Interviewer: A lone methionine sits among leucines and phenylalanines at this site on our target, limonene-1,2-epoxide hydrolase from Mycobacteriaceae.

The target sequence is MISTPDGTSTLADTQLPQPLSDFFTSWGVSFDELLDSFDLLTDRCQWIQRPIPTLTGPHAARRFLRLAHRILSLTTIDVDILRTSVNGHTVFVERIDHLRRADGSTIASAPVVGIIEFVDGQIVHWREYFDSLEFACRAMQTGAVHSAGGLARRVTQPWK

The starting minibinder, our first reference, is NELREAVVSLLTPAQRKHYDRLVRKLEAKGPDDVDNPFEVIEDGFDEGRRTGDPDATAAALMVFFVDMFL

This is the structural model for those sequences.
Amino acid sequence: MISTPDGTSTLADTQLPQPLSDFFTSWGVSFDELLDSFDLLTDRCQWIQRPIPTLTGPHAARRFLRLAHRILSLTTIDVDILRTSVNGHTVFVERIDHLRRADGSTIASAPVVGIIEFVDGQIVHWREYFDSLEFACRAMQTGAVHSAGGLARRVTQPWK
Amino acid sequence: NELREAVVSLLTPAQRKHYDRLVRKLEAKGPDDVDNPFEVIEDGFDEGRRTGDPDATAAALMVFFVDMFL
């Protein structure tokens, strides 16, 4: 018996729990809301994004994000959710993260697969897979172009 | 590894001097230091900005990328 011909909705289209949907949406609103959204993590939550060192709890996550803000000008992240699947407390999310500067320009875009343990309304463990080399190379490339553009505008706008 | 070396070879000599200094600080932190590889990177970046030295700032940025993403 076909247990279900469910193709899309039940198999690949299991809805992301609303708090997780709100979490990712918050990243695109402002840097303060990006940081605040990490209250969804428990204090012992391990956020694993190899090769980045494991970040335990919201305070470590925010410290990393503040460093990225200072060094890369990371301000918001626009998240495109592609596929989700939920099995018990385990949530699988395939998405694309578009990291943005304050002026709306893109630092880099990264496809990510995340595996989230979501228990009692909180993220208790979070492992992510992405191409860190591709991200780093792109972020360096766009950073150099962005800085050169800003400097060129200042230098090429002389008095009359 | 070879990729890290290729990336680091893009630094100018002045940048590389700062880069090597920061890497030595990272290596000197003992195993108790999860306290913070971020701290070494933050301090290097802040020092470059405070002293107005763009080579130091660029080196800290490179340490961030190599250490965190490579």

How are substitutions in the binder judged?

Designer: Each variant is compared with the reference, the best design so far. All structures and effects come from computed predictions, not measurements.

Interviewer: The first round is E42R. Binder Glu42 only grazes target Arg63, Leu67 and Arg70. What happens?

Designer: It comes out far behind in the prediction, with no reliable placement. Reversing the charge beside two arginines probably turns attraction into repulsion.

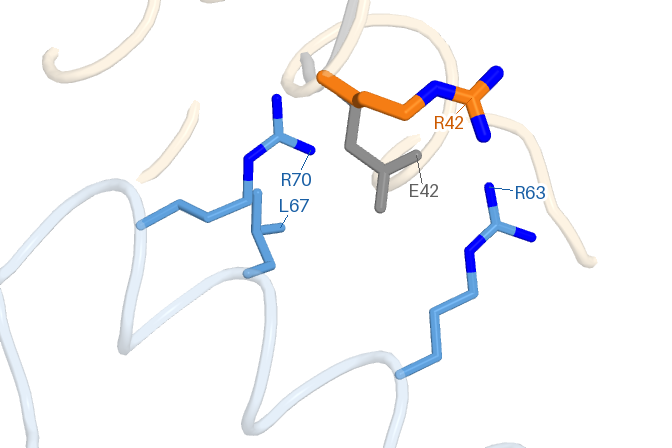
E42R overlaid on the reference pose near target Arg63, Leu67 and Arg70, with the old side chain gray, the new orange and target residues blue. Dashes in these pictures mark polar contacts in a single prediction; the text follows the consensus of the predictions, so the two can differ.

Interviewer: What about F38Y/L61F/F65N? On the target, Phe38 meets Leu55, Phe64 and Leu67; binder Leu61 meets Ile71; and binder Phe65 meets Leu72, Ala136, Ala139 and Met140.

Designer: The modelled interaction gets weaker, and the pose is uncertain. Polar asparagine may suit that greasy patch poorly, though changing binder Phe38 or Leu61 could contribute.

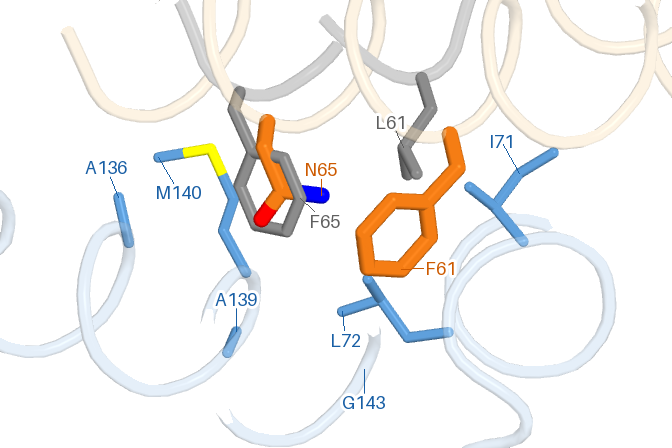
F65N and L61F near target Ile71, Leu72, Ala136 and Met140.

Interviewer: And F65G alone, at that same patch?

Designer: It is predicted to destabilize the complex severely, and no convincing pose emerges. Glycine removes the ring's packing and may also loosen the helix.

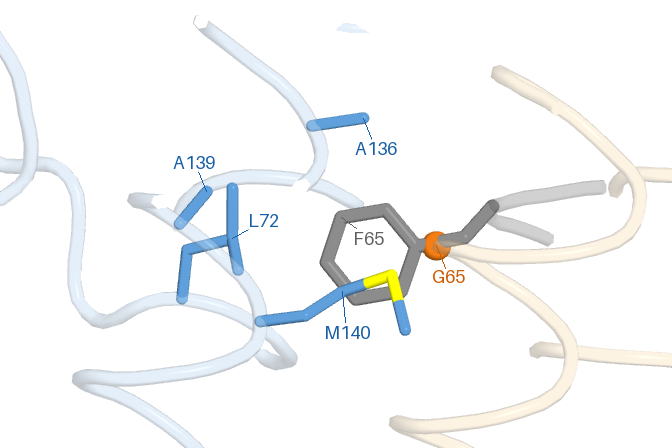
F65G near target Leu72, Ala136, Ala139 and Met140.

Interviewer: L3S replaces a leucine resting on target Leu133. How does it fare?

Designer: It is predicted to be tolerated, but the reference stays. Serine hardly reaches Leu133, suggesting this contact contributes little.

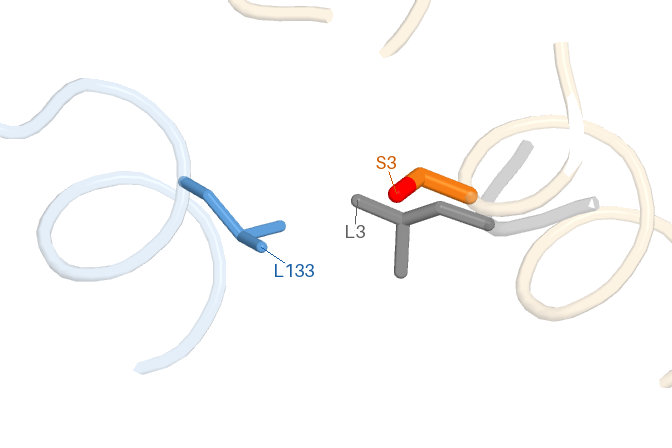
L3S beside target Leu133.

Interviewer: E42R/L61M changes the glutamate near the target arginines and the leucine on target Ile71. The result?

Designer: The modelled interaction gets much weaker, without a dependable pose. E42R does similar harm alone, so methionine's own effect is unclear.

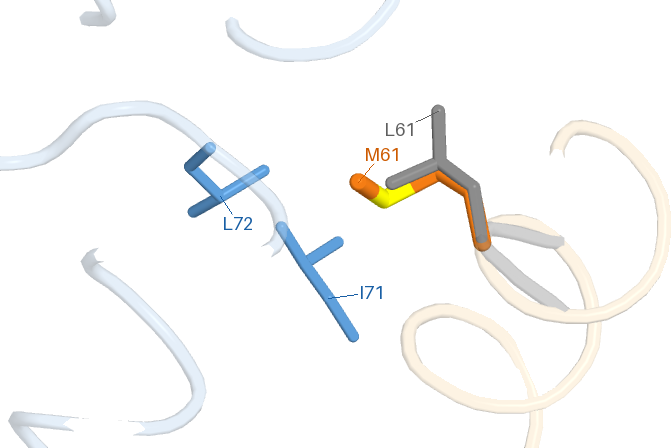
L61M overlaid on the reference pose near target Ile71 and Leu72.

Interviewer: What of F38K/M62W/F65I? These binder positions touch the target's Leu55 patch, Met140 and Leu72 patch, respectively.

Designer: The combination is predicted to be very damaging, and the binder cannot be placed confidently. Putting charge against a hydrophobic surface while losing two phenylalanines is a plausible cause.

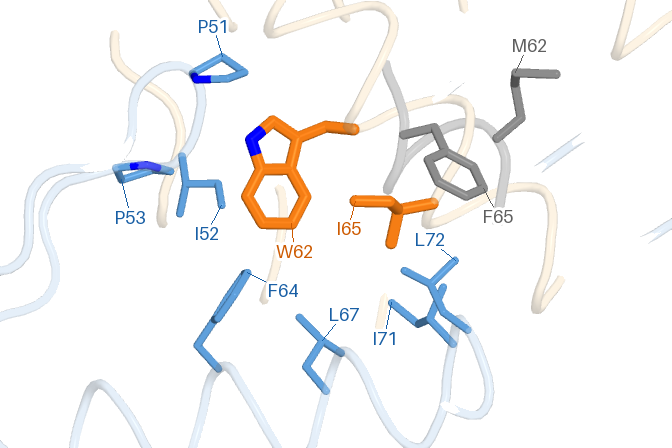
F65I and M62W with target Ile52, Phe64, Leu67 and Leu72.

Interviewer: And I41V/L70K, where the old residues lie against target Leu67 and Leu133, respectively?

Designer: That pair comes out well behind in the prediction, its pose unresolved. Valine shortens one hydrophobic side chain and lysine puts charge in place of another; either could matter.

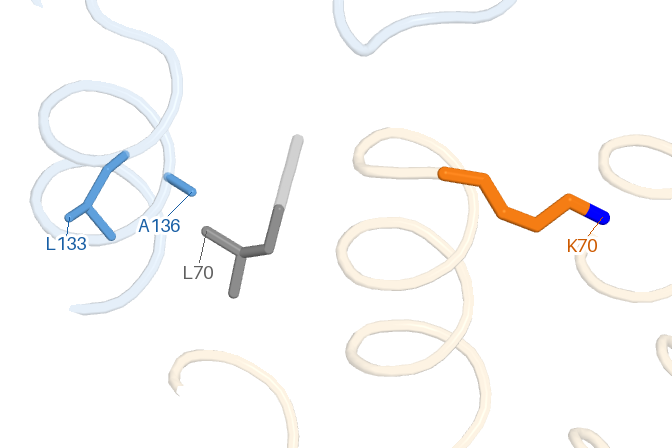
L70K overlaid on the reference pose near target Leu133 and Ala136.

Interviewer: L61A changes the leucine on target Ile71. What follows?

Designer: It is predicted to stabilize the complex and becomes the reference. Alanine only brushes Ile71, but binder Phe64 gains target Ala68, and binder Asp35 settles against target Arg63. Less bulk may let neighbouring residues seat better.

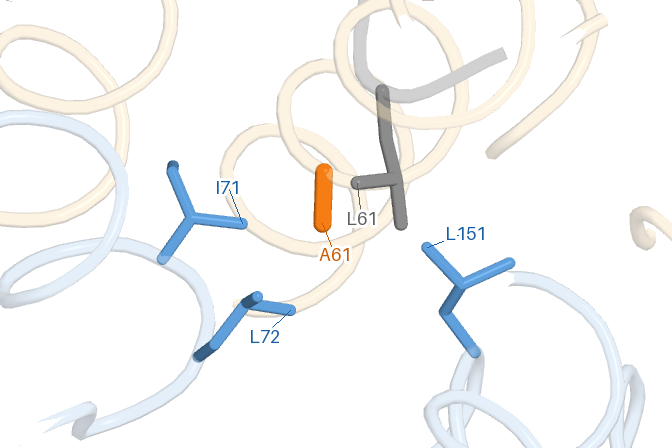
L61A near target Ile71, Leu72 and Leu151.

Interviewer: How about F69M/L70I? Binder Phe69 nestles among target Ile52, Phe130, Ser132, Phe135 and Ala136, while binder Leu70 touches target Leu133.

Designer: The modelled interaction gets weaker. Isoleucine keeps Leu133, and methionine keeps the backbone hydrogen bond to Ser132 but loses packing against Ser132 and Ala136. A ring probably fills this pocket better.

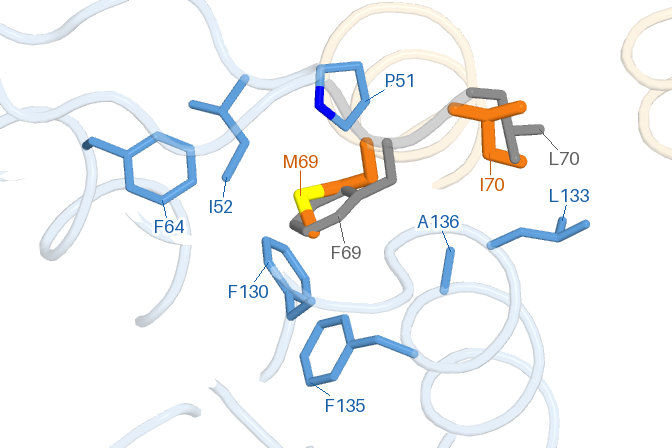
F69M/L70I near target Ile52, Phe130, Leu133 and Phe135.

Interviewer: In T12W/A58S/F64L, only binder Phe64 starts with steady contacts: target Phe64, Leu67, Ala68, Ile71 and Leu72. What is predicted?

Designer: This round comes out far behind. Leucine retains only Ile71, the other two still make no lasting contact, and binder Asp35 loses its salt bridge to target Arg63. The missing ring is the likeliest cause, though it isn't tested alone.

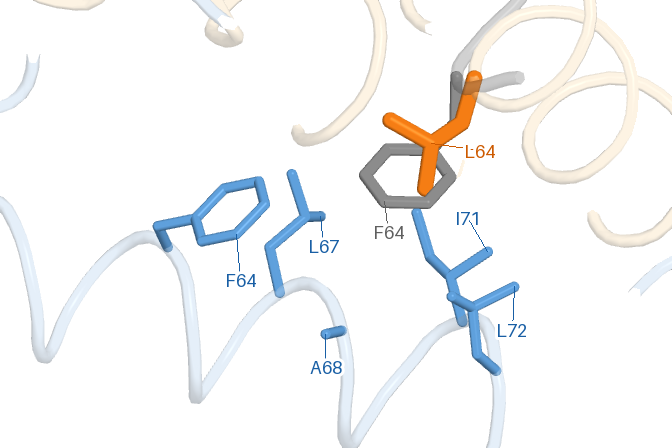
F64L among target Phe64, Leu67, Ala68, Ile71 and Leu72.

Interviewer: And L3P/V7F? The leucine touches target Leu133, and the valine skims target Met140.

Designer: The modelled interaction gets much stronger, and both carry forward. Proline keeps Leu133, while phenylalanine spreads across target Ala136, Cys137 and Met140. That added hydrophobic coverage may explain the gain, although the substitutions aren't separated.

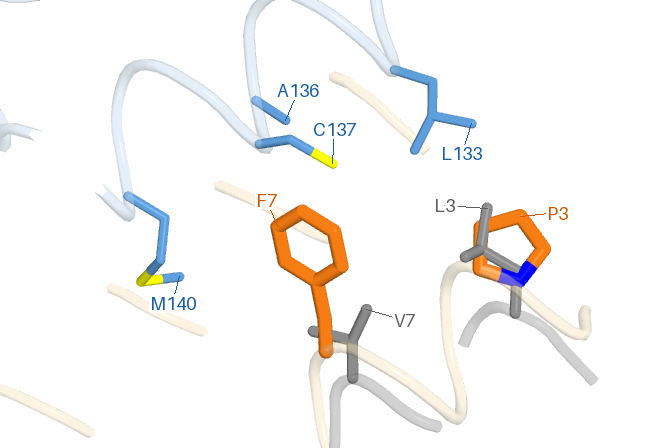
V7F and L3P near target Leu133, Ala136, Cys137 and Met140.

Interviewer: F45Y/F69L alters one ring on target Arg70 and Ile71, and another in the target's Phe130 pocket. Where does it land?

Designer: Behind in the prediction. Tyrosine adds a hydrogen bond to Arg70's backbone, but leucine loses Phe130, and binder Asp35's salt bridge disappears. Again, the pocket seems to prefer an aromatic residue.

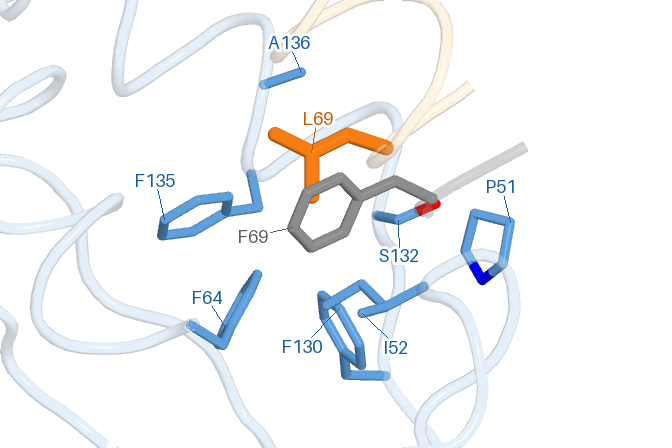
F69L near target Ile52, Phe130, Ser132 and Phe135.

Interviewer: What about A6E/F7M/F45L? Binder Ala6 has no steady partner, Phe7 covers the target's Met140 patch, and Phe45 meets target Arg70 and Ile71.

Designer: Together they are predicted to be advantageous, giving a new reference. Methionine and leucine preserve those contacts, and binder Glu6 and Met7 both reach target Trp159. That extra surface may help, but no single substitution earns the credit.

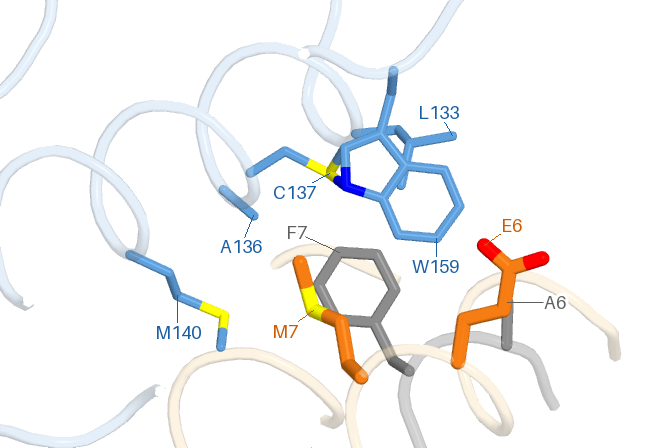
F7M and A6E near target Ala136, Cys137, Met140 and Trp159.

Interviewer: And P3D/F38P? The proline touches target Leu133; the phenylalanine covers target Leu55, Arg63, Phe64 and Leu67.

Designer: The pair is predicted to destabilize the complex. Aspartate keeps Leu133, but the new proline merely grazes Arg63. Its binder neighbours pick up contacts, apparently too little to replace the ring.

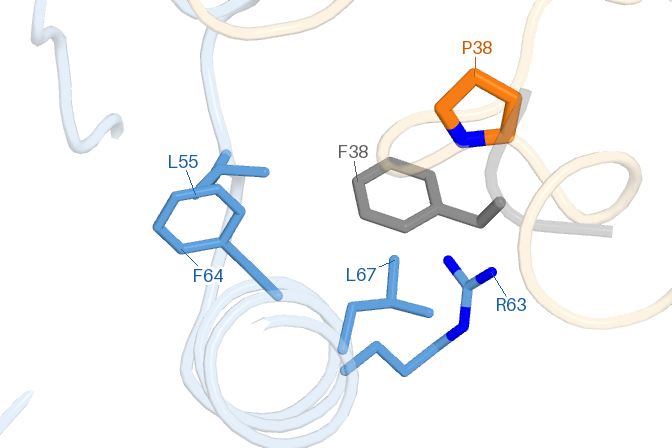
F38P near target Leu55, Arg63, Phe64 and Leu67.

Interviewer: M7F/P37I replaces the methionine on target Ala136, Cys137, Met140 and Trp159, plus a proline without steady contacts. The outcome?

Designer: It comes out ahead in the prediction and becomes the reference. Phenylalanine keeps all but Trp159. Isoleucine brushes target Pro53, which binder Val34 now lies against. Removing proline may let the helix adjust, but the contacts don't clearly explain the gain.

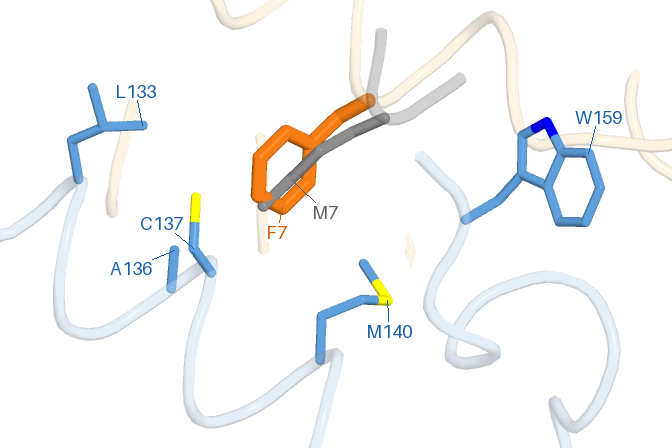
M7F near target Ala136, Cys137, Met140 and Trp159.

Interviewer: What does A58R do, at an alanine with no lasting target contact?

Designer: The modelled interaction is essentially unchanged, so the reference stands. Arginine finds no steady partner either, perhaps remaining in solvent.

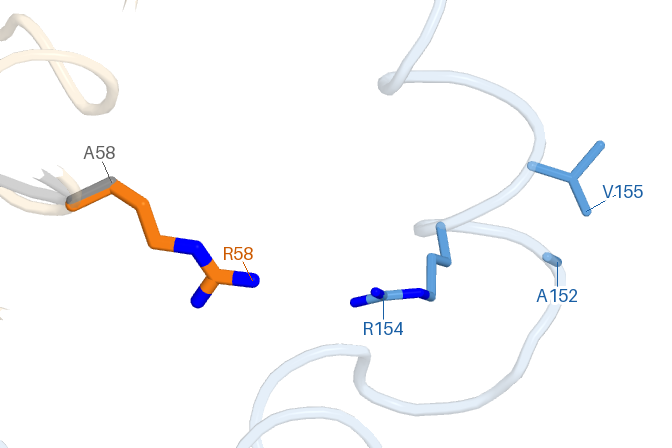
A58R near target Ala152, Arg154 and Val155.

Interviewer: And A58F, at the same alanine?

Designer: It is predicted to be tolerated and isn't carried forward. The ring reaches target Met140, and binder Arg49 no longer sits close to the like charge of target Arg70. Why neither helps is unclear from the contacts.

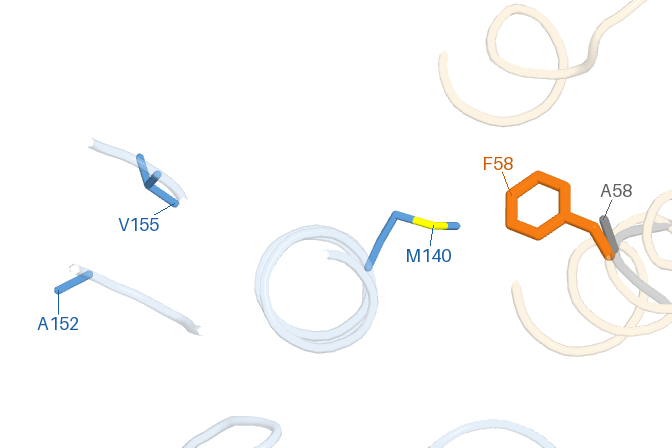
A58F near target Met140, Ala152 and Val155.

Interviewer: How does F38L/E42I/F65L fare? The rings cover the target's Leu55 and Leu72 patches, and binder Glu42 now forms a salt bridge with target Arg63.

Designer: It is predicted to be highly damaging, and the pose shifts. Binder Leu38 keeps only target Arg63 and Leu67, binder Leu65 only Met140, and the isoleucine trades the salt bridge for contact with Leu67. Hydrophobicity alone seems a poor replacement for shape and charge pairing.

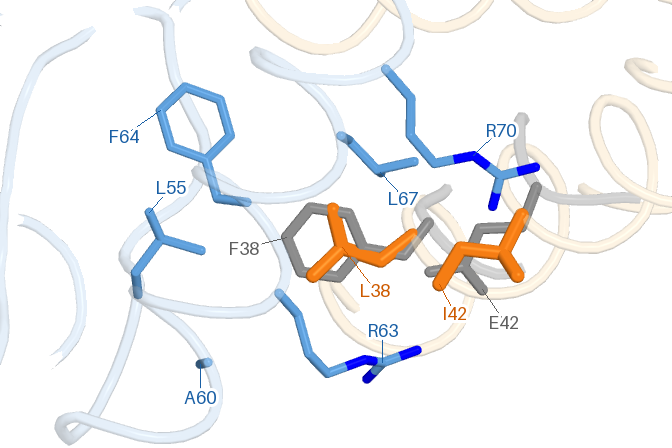
F38L and E42I near target Leu55, Arg63, Phe64 and Leu67.

Interviewer: Which design is best overall?

Designer: The one carrying L3P/A6E/V7F/P37I/F45L/L61A. It comes out far ahead of the start in the prediction, with a confidently modelled interface.

Its sequence is NEPREEFVSLLTPAQRKHYDRLVRKLEAKGPDDVDNIFEVIEDGLDEGRRTGDPDATAAAAMVFFVDMFL

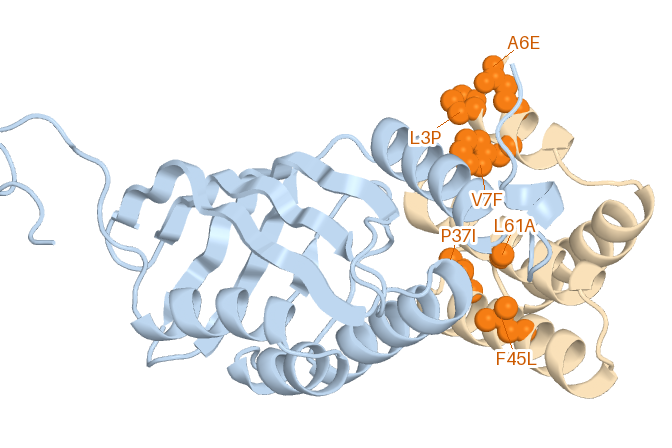
The final complex, with the target pale blue, the binder pale orange and side chains differing from the start as orange spheres.

Interviewer: So what does this target want from a binder?

Designer: The predictions favor an aromatic core: binder Phe38 against target Leu55 and Leu67, binder Phe64 along the target helix from Phe64 to Leu72, binder Phe65 between target Leu72 and Met140, and binder Phe69 in the target's Phe130 pocket. Every variant replacing one falls behind, though only Phe65 is changed alone.

Around that core, they favor a large hydrophobic residue at binder position 7, facing target Met140, and a small one at 61. Leucine suffices at 45, while 3 and 58 look permissive. Binder Asp35 and Glu42 pair with target Arg63, and binder Asp46 with target Arg70, while backbone hydrogen bonds join binder Met68 and Phe69 to target Ile52 and Ser132. The predictions argue against positive charge at 42 and against trading the core rings for smaller or polar side chains.